# Substitutions at an antibody interface with ribosomal protein eS17

## The site

A binder to this site on small ribosomal subunit protein eS17, from Nitrososphaeria, has to cover nonpolar side chains on a helix and an adjoining loop while accommodating the acidic and basic groups beside them. The structures and effects described here all come from computation, with no experimental measurement.

Target sequence: MDRVKKMANELLERYPDKFTSDFNENKETIKNFAIVRSKELRNKIAGYITKNVNRNLAQQNASLSYSEENTESREETAE

Starting antibody Fv: VH: QVQLVQSGAEVKKPGSSVKVSCKASGGNFSKTDSIWVRQAPGQGLEWMGRIIVIFGFTNYAQKFQGRVTITADKSTTTAYMELSSLRSEDTAVYYCARSALLGGGSTIVDWGQGTLVTVSS VL: DIQMTQSPSTLSASVGDRVTITCRASQSISSNLAWYQQKPGKAPKLLIYKASNLHSGVPSRFSGSGSGTEFTLTISSLQPDDFATYYCQQYRSLVETFGQGTKLEIK

Folding the sequences together gives this model.
Amino acid sequence: MDRVKKMANELLERYPDKFTSDFNENKETIKNFAIVRSKELRNKIAGYITKNVNRNLAQQNASLSYSEENTESREETAE
Amino acid sequence: QVQLVQSGAEVKKPGSSVKVSCKASGGNFSKTDSIWVRQAPGQGLEWMGRIIVIFGFTNYAQKFQGRVTITADKSTTTAYMELSSLRSEDTAVYYCARSALLGGGSTIVDWGQGTLVTVSS
Amino acid sequence: DIQMTQSPSTLSASVGDRVTITCRASQSISSNLAWYQQKPGKAPKLLIYKASNLHSGVPSRFSGSGSGTEFTLTISSLQPDDFATYYCQQYRSLVETFGQGTKLEIK
Repeated sequence: MDRVKKMANELLERYPDKFTSDFNENKETIKNFAIVRSKELRNKIAGYITKNVNRNLAQQNASLSYSEENTESREETAE
Repeated sequence: QVQLVQSGAEVKKPGSSVKVSCKASGGNFSKTDSIWVRQAPGQGLEWMGRIIVIFGFTNYAQKFQGRVTITADKSTTTAYMELSSLRSEDTAVYYCARSALLGGGSTIVDWGQGTLVTVSS
Repeated sequence: DIQMTQSPSTLSASVGDRVTITCRASQSISSNLAWYQQKPGKAPKLLIYKASNLHSGVPSRFSGSGSGTEFTLTISSLQPDDFATYYCQQYRSLVETFGQGTKLEIK
């Protein structure tokens, strides 16, 4: 798994805009990176990337919801 | 900041192969893609392929699949593009280029001077 | 491969004119579009990345817009140095593609 994790992290670092929250899209994208012939290895890399993308989106949404909640409270108080 | 120097012009016969080199100076050779783009006389730019140097992965445009091979040598910071089974329509200026991560995307930023390859009998 | 179609193929304009060049993708490329300028005998030069971001050192008269399948490059007040050929390029796919180019000529 160290190879899968290293490869996934490097791809995410260099091509963050090529990957999405959808496993099947990411699997197709990994297939298009050519040299990885093993379907099992491609699926593991795609799975790790998808998990990371979804975790980052969840963190961003939580931060955004907190910020919007605080702003709305301040507007009501200011009235 | 990245300088790319390509090998010199070549005249080739139909059916032969050509290998163009691209020496990179500056930047981090392993951290960016090496990209190859050609331009026939009076024509537009045509993306041929890339190598992701750190992994050795390649992607080729469908038109060139089976005829193009892109390689890289980390020890000399040199990328190569080899095009086989040459035809007259392969006469073009061949550019190497390097990417940079801009706005979350791997974007072509640095270009070599170009190499004219002329295919004639 | 994703096809990129530019229009017009040739554009004649005068210094000071506002010009617009369009680029259409055969499928959605999100905002993964770059614009390049090329002068005769020279390598292309990056102008705009991610559809709308000006690359370092590019004059502010250049701007880009669009997302999905339709994109524009605008030069707000044409200068003599701007007569060149312009290319859009998608980098949404791992196999990237250029538009056929738009030659901007002095009227």

The prefixes H: and L: mark the antibody's heavy and light chains, each numbered sequentially, and unprefixed residues belong to the target.

Initially, H:Ile52, H:Ile54, H:Phe55 and H:Phe57 of CDR-H2 cover a patch comprising Met7, Glu10, Leu11, Arg14, Tyr15, Phe33 and Ile35. CDR-H1 hydrogen-bonds to Arg14 and Tyr15, while CDR-H3 and the light chain meet Pro16, Asp17 and Lys18. This design is the first baseline, and only a predicted improvement replaces a baseline.

## The Pro16–Lys18 edge and CDR-H2

Trial 1 changes H:Thr58 to Ala and L:Tyr91 to Leu, and computed binding is essentially unchanged. H:58 gives up only marginal contact with Phe33 and Ala34. L:91 keeps its hydrogen bond to Lys18, which uses the binder's backbone and needs no aromatic ring. New salt bridges to Glu25 and Lys18 may offset two lost hydrogen bonds to Asp17. The baseline stays.

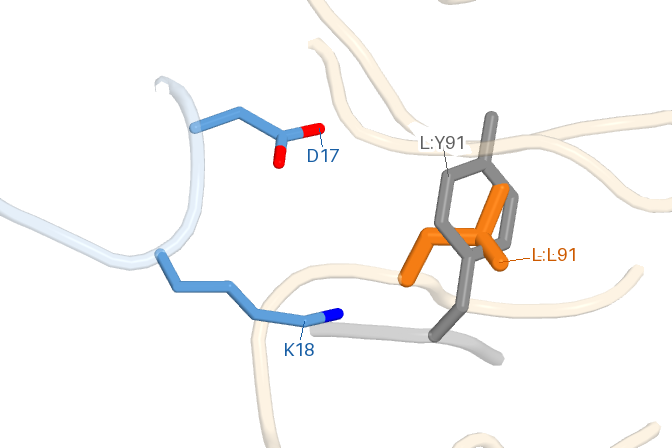
L:Tyr91 to Leu near Asp17 and Lys18, with the old side chain gray, the new one orange and target residues blue. Only one of the repeated predictions is pictured each time, with dashes for its possible hydrogen bonds; the description keeps to bonds found in a majority of the models.

In trial 2, H:Ile52 to Leu, H:Leu101 to Tyr and H:Gly104 to Asp together lower predicted affinity. Previously H:Ile52 lay against Tyr15 and Phe33, H:Leu101 covered Pro16, and H:Gly104 made a backbone hydrogen bond with Asp17. The variant cannot be placed reliably, although putting an aspartate beside Asp17 could cause repulsion.

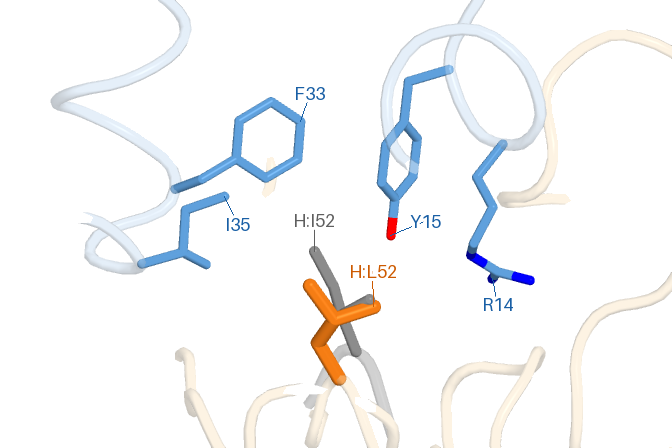
H:Ile52 to Leu, with Arg14, Tyr15, Phe33 and Ile35.

Trial 3 takes H:Thr58 to Phe and H:Leu101 to Asn, with a negative predicted effect. No dependable binding geometry emerges. A polar amide may cover the Pro16 ring poorly, or phenylalanine may crowd the margin near Ala34.

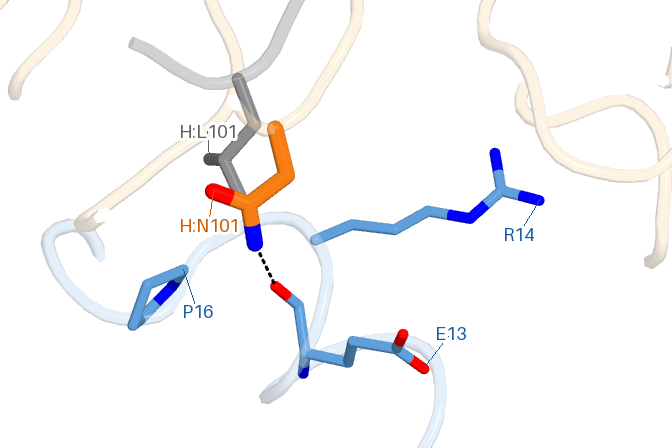
H:Leu101 to Asn, with Glu13, Arg14 and Pro16.

Trial 4 combines H:Ile52 to Leu with H:Phe55 to Ile. The modelled interaction gets stronger, and this becomes the baseline. The binder shifts, with H:Leu52 keeping Tyr15 and exchanging Phe33 for Leu11 and Arg14, while H:Ile55 still covers Met7, Glu10 and Leu11. H:Lys31 trades its backbone bond to Arg14 for a salt bridge with Glu13, H:Arg50 engages Tyr15, and H:Gly104 releases Asp17. The two aliphatic side chains may let the loop seat better, though neither is tested alone.

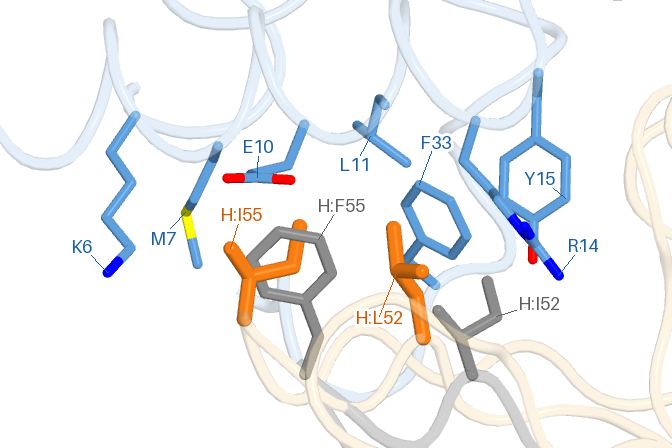
H:Phe55 to Ile and H:Ile52 to Leu, with Met7, Glu10, Leu11, Arg14, Tyr15 and Phe33.

With H:Leu52 to Glu and H:Phe57 to Leu in trial 5, computed binding goes down. The new contacts are uncertain. Glutamate would bring a charge against Leu11 and Tyr15, and leucine offers less surface than the ring that spanned Met7, Leu11, Phe33, Ile35 and Val36.

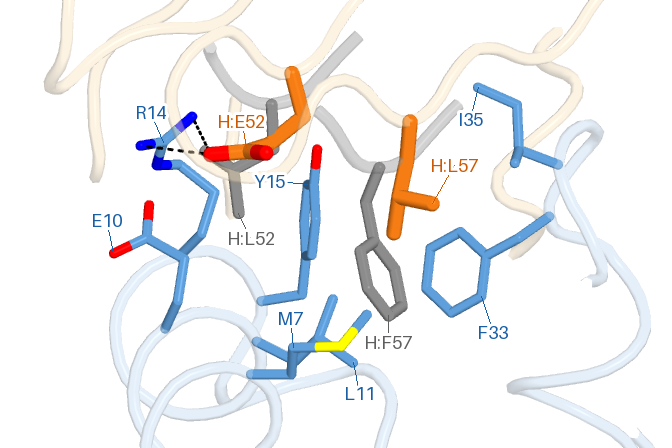
H:Phe57 to Leu and H:Leu52 to Glu, with Met7, Leu11, Tyr15, Phe33 and Ile35.

## CDR-L3 and the neighboring heavy-chain loops

Trial 6 changes L:Arg92 to Tyr and L:Glu96 to Trp, and predicted affinity falls sharply. In the baseline, L:Arg92 hydrogen-bonds to the backbone of Asp17 and Lys18, and L:Glu96 pairs with the Lys18 charge. The variant's placement is unresolved, but two bulky aromatics, neither able to form that salt bridge, plausibly suit this polar edge poorly.

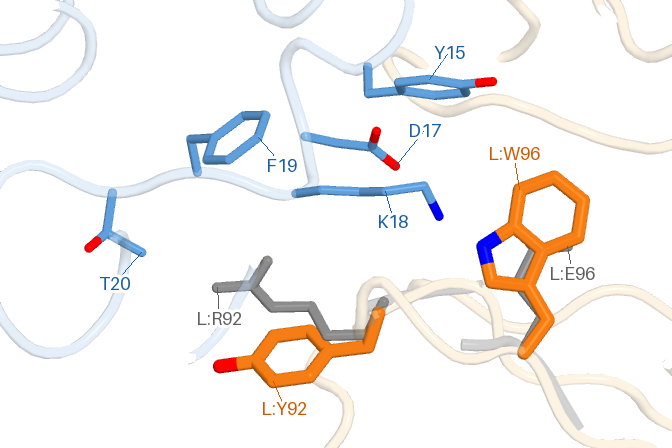
L:Arg92 to Tyr and L:Glu96 to Trp, overlaid on the baseline pose near Tyr15, Asp17 and Lys18.

Trial 7, H:Leu101 to Phe with L:Leu94 to Tyr, is expected to give a much weaker binder. The leucines had rested on Pro16 and among Tyr15, Lys18, Thr29 and Phe33, respectively. Either ring might be too large, but there is no trustworthy model of the complex to show this.

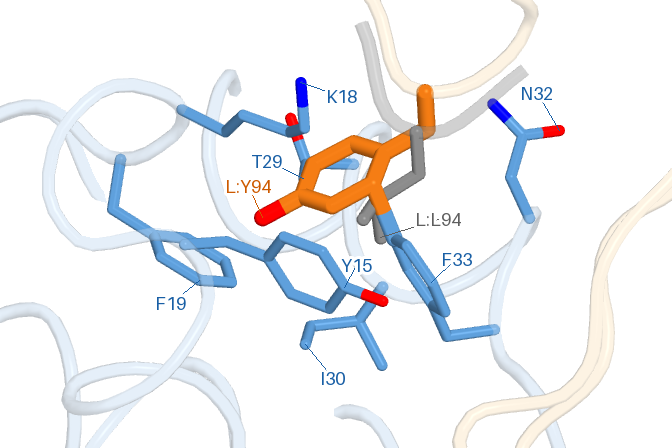
L:Leu94 to Tyr, with Tyr15, Lys18, Thr29 and Phe33.

Trial 8 introduces H:Thr32 to Ser, H:Gly105 to Lys and L:Ser93 to Glu. Predicted affinity rises, and all three enter the baseline. H:Lys105 lies against Asp17, which glycine only grazed, and the H:Ser106 backbone gains a hydrogen bond to the same residue. H:32 and L:93 lose their hydrogen bonds to Arg14 and Lys18, but H:Arg50 no longer sits close to the like-charged Lys18. Better charge complementarity is a reasonable explanation for the combined effect.

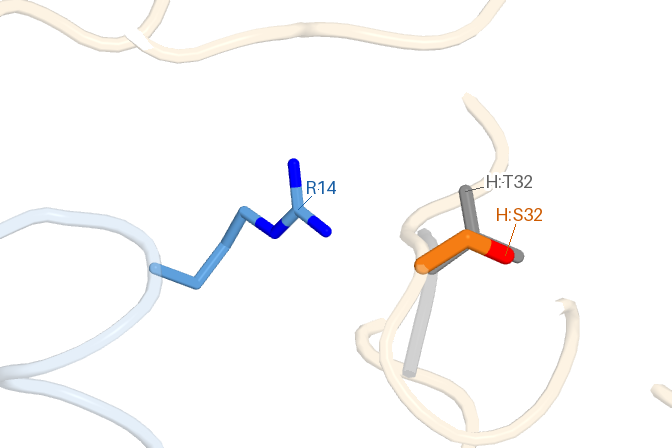
H:Thr32 to Ser beside Arg14.

## Around Arg14 and Tyr15

In trial 9, H:Ser32 to Gly and H:Leu101 to Val have a strongly negative predicted effect. The binder's position becomes uncertain. Serine had little contact with Arg14, so glycine may act by loosening the loop, while the shorter valine may fail to reach Pro16.

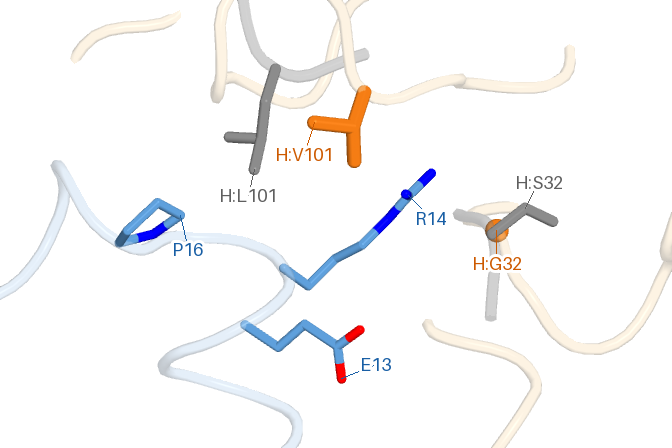
H:Leu101 to Val and H:Ser32 to Gly, with Glu13, Arg14 and Pro16.

Trial 10 changes H:Asp33 to Gln, H:Leu52 to Tyr and H:Ser99 to Gly, and the modelled interaction gets far weaker. No convincing arrangement is found. H:Asp33 had hydrogen-bonded to Tyr15, H:Leu52 had fitted against Glu10, Leu11, Arg14 and Tyr15, and the H:Ser99 backbone had bonded to Arg14. Two larger side chains may overfill the space around Tyr15.

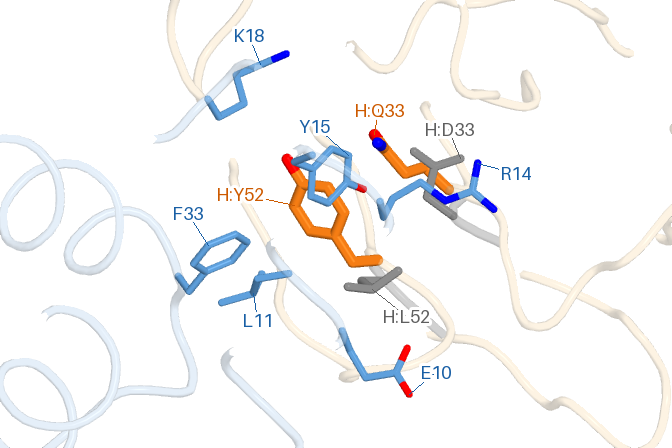
H:Leu52 to Tyr and H:Asp33 to Gln, overlaid on the baseline pose near Leu11, Arg14 and Tyr15.

For trial 11, H:Ser32 to Ala and H:Ser99 to Ala, computed binding drops steeply. Both positions keep their contacts with Arg14, so the local interactions do not explain the result. Elsewhere H:Lys105 gains a salt bridge to Asp17 and L:Leu94 meets Tyr15, but heavy-chain packing on Leu11, Pro16 and Ile45 is lost. One or both hydroxyls may help hold the loops in shape.

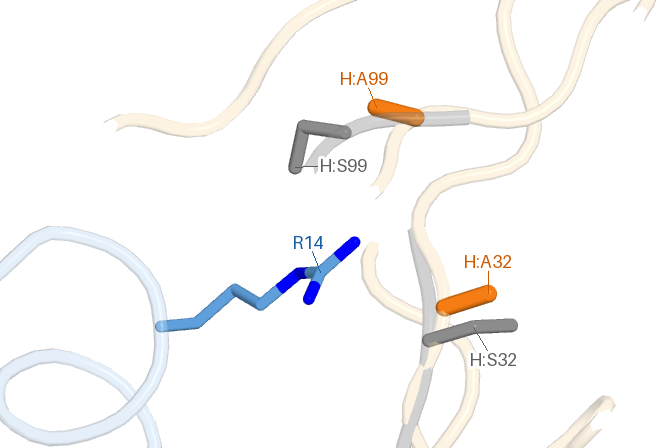
H:Ser99 to Ala and H:Ser32 to Ala around Arg14.

Trial 12 brings H:Lys31 to Tyr, H:Ile54 to His and H:Ser99 to Leu, and a much weaker binder is expected. Its contacts cannot be assigned with confidence. Tyrosine cannot reproduce the salt bridges from H:Lys31 to Glu10 and Glu13. Histidine also alters the packing against Glu10, and leucine adds bulk where the H:99 backbone met Arg14.

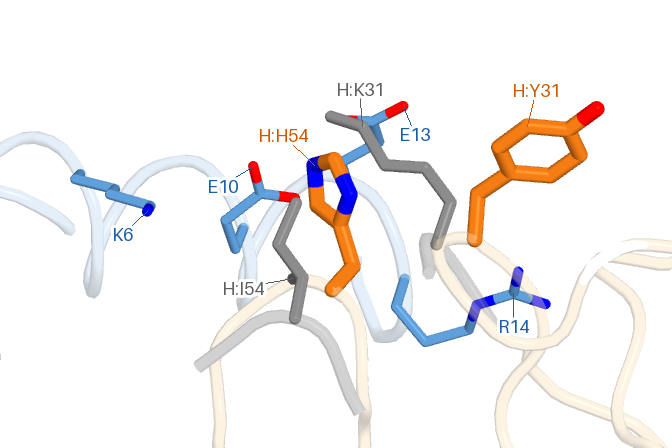
H:Lys31 to Tyr and H:Ile54 to His, overlaid on the baseline pose near Glu10, Glu13 and Arg14.

## The nonpolar patch and its rim

Trial 13 combines H:Arg50 to Gly, H:Phe57 to Tyr and L:Leu94 to Phe. Predicted affinity falls a long way, and the complex is poorly defined. Glycine removes a side chain that both covered and hydrogen-bonded to Tyr15. Tyrosine adds a hydroxyl among nonpolar neighbors such as Met7, Phe33 and Ile45, and L:94 grows beside Lys18 and Phe33. Any of these could contribute.

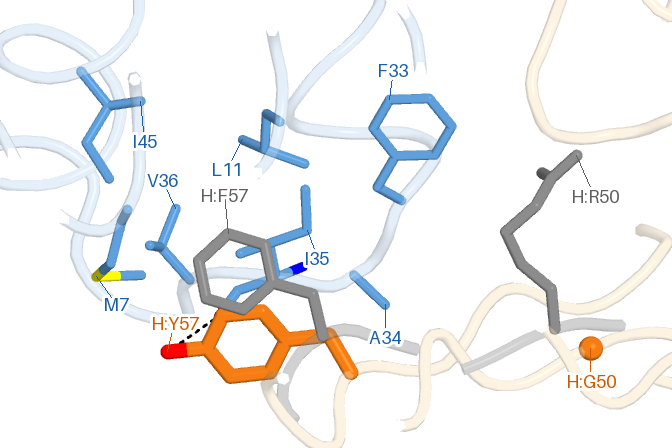
H:Phe57 to Tyr and H:Arg50 to Gly, with Met7, Leu11, Phe33, Ile35 and Ile45.

With H:Ile55 to Val and H:Thr58 to Tyr in trial 14, the modelled interaction weakens. Valine, one carbon smaller, keeps Glu10 but loses Met7 and Leu11. H:Tyr58 retains the backbone bond to Ala34 and adds packing there, while H:Phe57 leaves Ile45 and H:Asn59 leaves Asn32. The gain at the rim apparently does not make up for the lost packing.

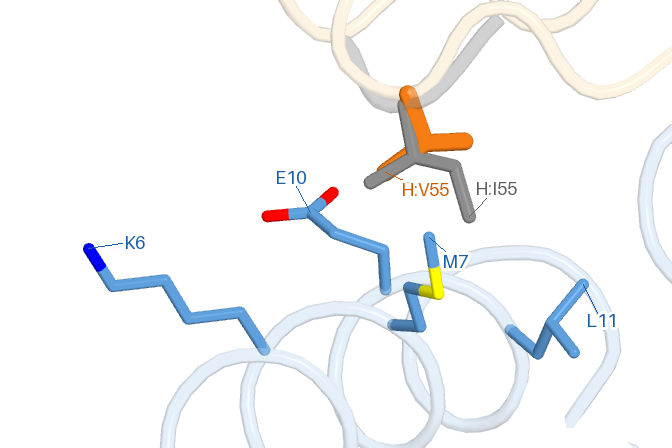
H:Ile55 to Val, with Lys6, Met7, Glu10 and Leu11.

Trial 15 reverts H:Ile55 to Phe and H:Lys105 to Gly, and computed binding goes down. The ring reaches Lys6 in place of Leu11, and glycine scarcely meets Asp17. L:Arg92 regains a hydrogen bond to Asp17, but heavy-chain packing on Leu11, Tyr15 and Ile45 diminishes. This agrees with trials 4 and 8 without separating the two positions.

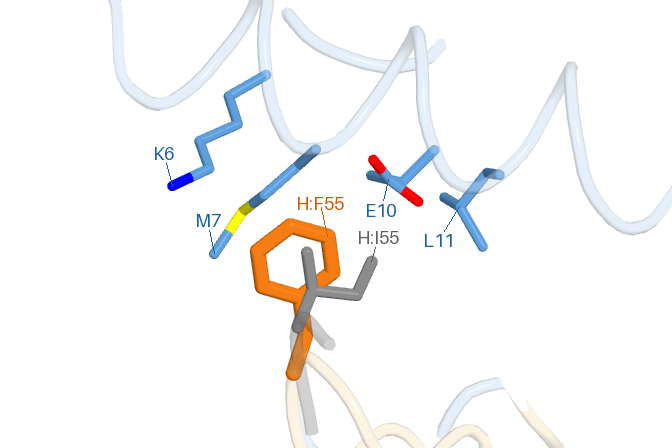
H:Ile55 to Phe, with Lys6, Met7, Glu10 and Leu11.

Trial 16 changes H:Val53 to Pro and L:Arg92 to Lys. The predicted effect is positive, and both are retained. Before and after, H:53 has no persistent target contact and L:92 only brushes Lys18, so the effect is probably indirect, perhaps through proline restraining CDR-H2. The binder shifts: H:Ile55 gains Phe33, H:Phe57 exchanges Met7 and Ile35 for Tyr15 and Ile30, and H:Leu52 leaves Leu11.

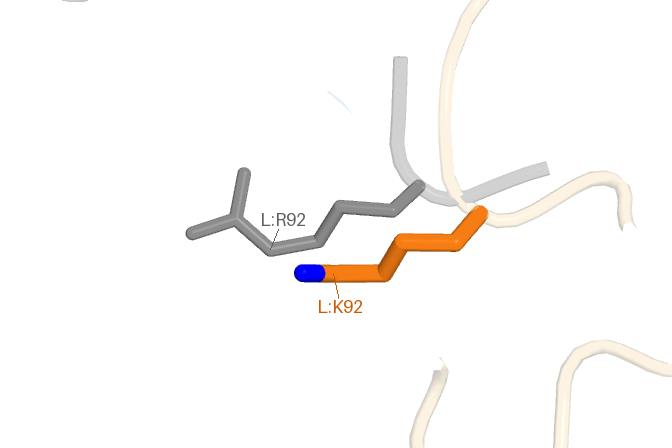
L:Arg92 to Lys, with no target residue near enough to be drawn.

## The resulting interface

The best design overall carries the substitutions from trials 4, 8 and 16. It is expected to be a much stronger binder than the starting antibody, with moderate confidence in the modelled interface.

Final sequence: VH: QVQLVQSGAEVKKPGSSVKVSCKASGGNFSKSDSIWVRQAPGQGLEWMGRILPIIGFTNYAQKFQGRVTITADKSTTTAYMELSSLRSEDTAVYYCARSALLGGKSTIVDWGQGTLVTVSS VL: DIQMTQSPSTLSASVGDRVTITCRASQSISSNLAWYQQKPGKAPKLLIYKASNLHSGVPSRFSGSGSGTEFTLTISSLQPDDFATYYCQQYKELVETFGQGTKLEIK

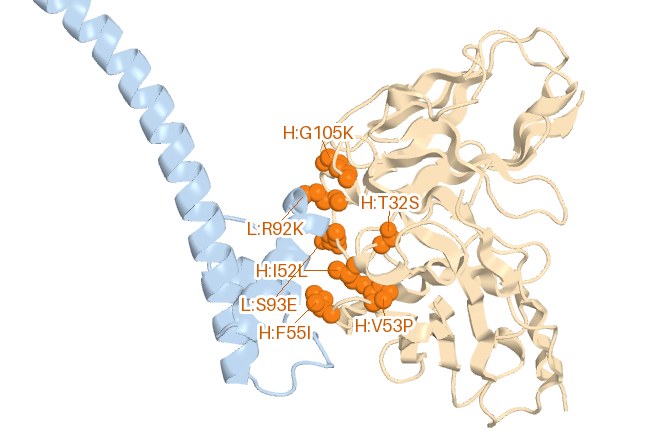
The final complex, with the target pale blue, the binder pale orange and side chains that differ from the start shown as orange spheres.

The predictions favor a nonpolar center, with leucine at H:52 against Arg14 and Tyr15, isoleucine at H:55 over Met7, Leu11 and Phe33, and phenylalanine at H:57 across Leu11, Tyr15, Ile30 and Phe33. Around it, they favor hydrogen-bond partners for Tyr15 at H:Asp33 and H:Arg50, and lysines at H:31 and H:105 to pair with Glu10, Glu13 and Asp17. Small hydroxyl-bearing residues at H:32 and H:99 suit the region near Arg14, and leucines at H:101 and L:94 complete the packing.

Because the substitutions come in groups, each preference is an inference. The predictions argue against charge or extra bulk at H:52, aromatics at H:101 or L:94, shortening H:55, and removing the charged partners of Glu10, Glu13 and Lys18.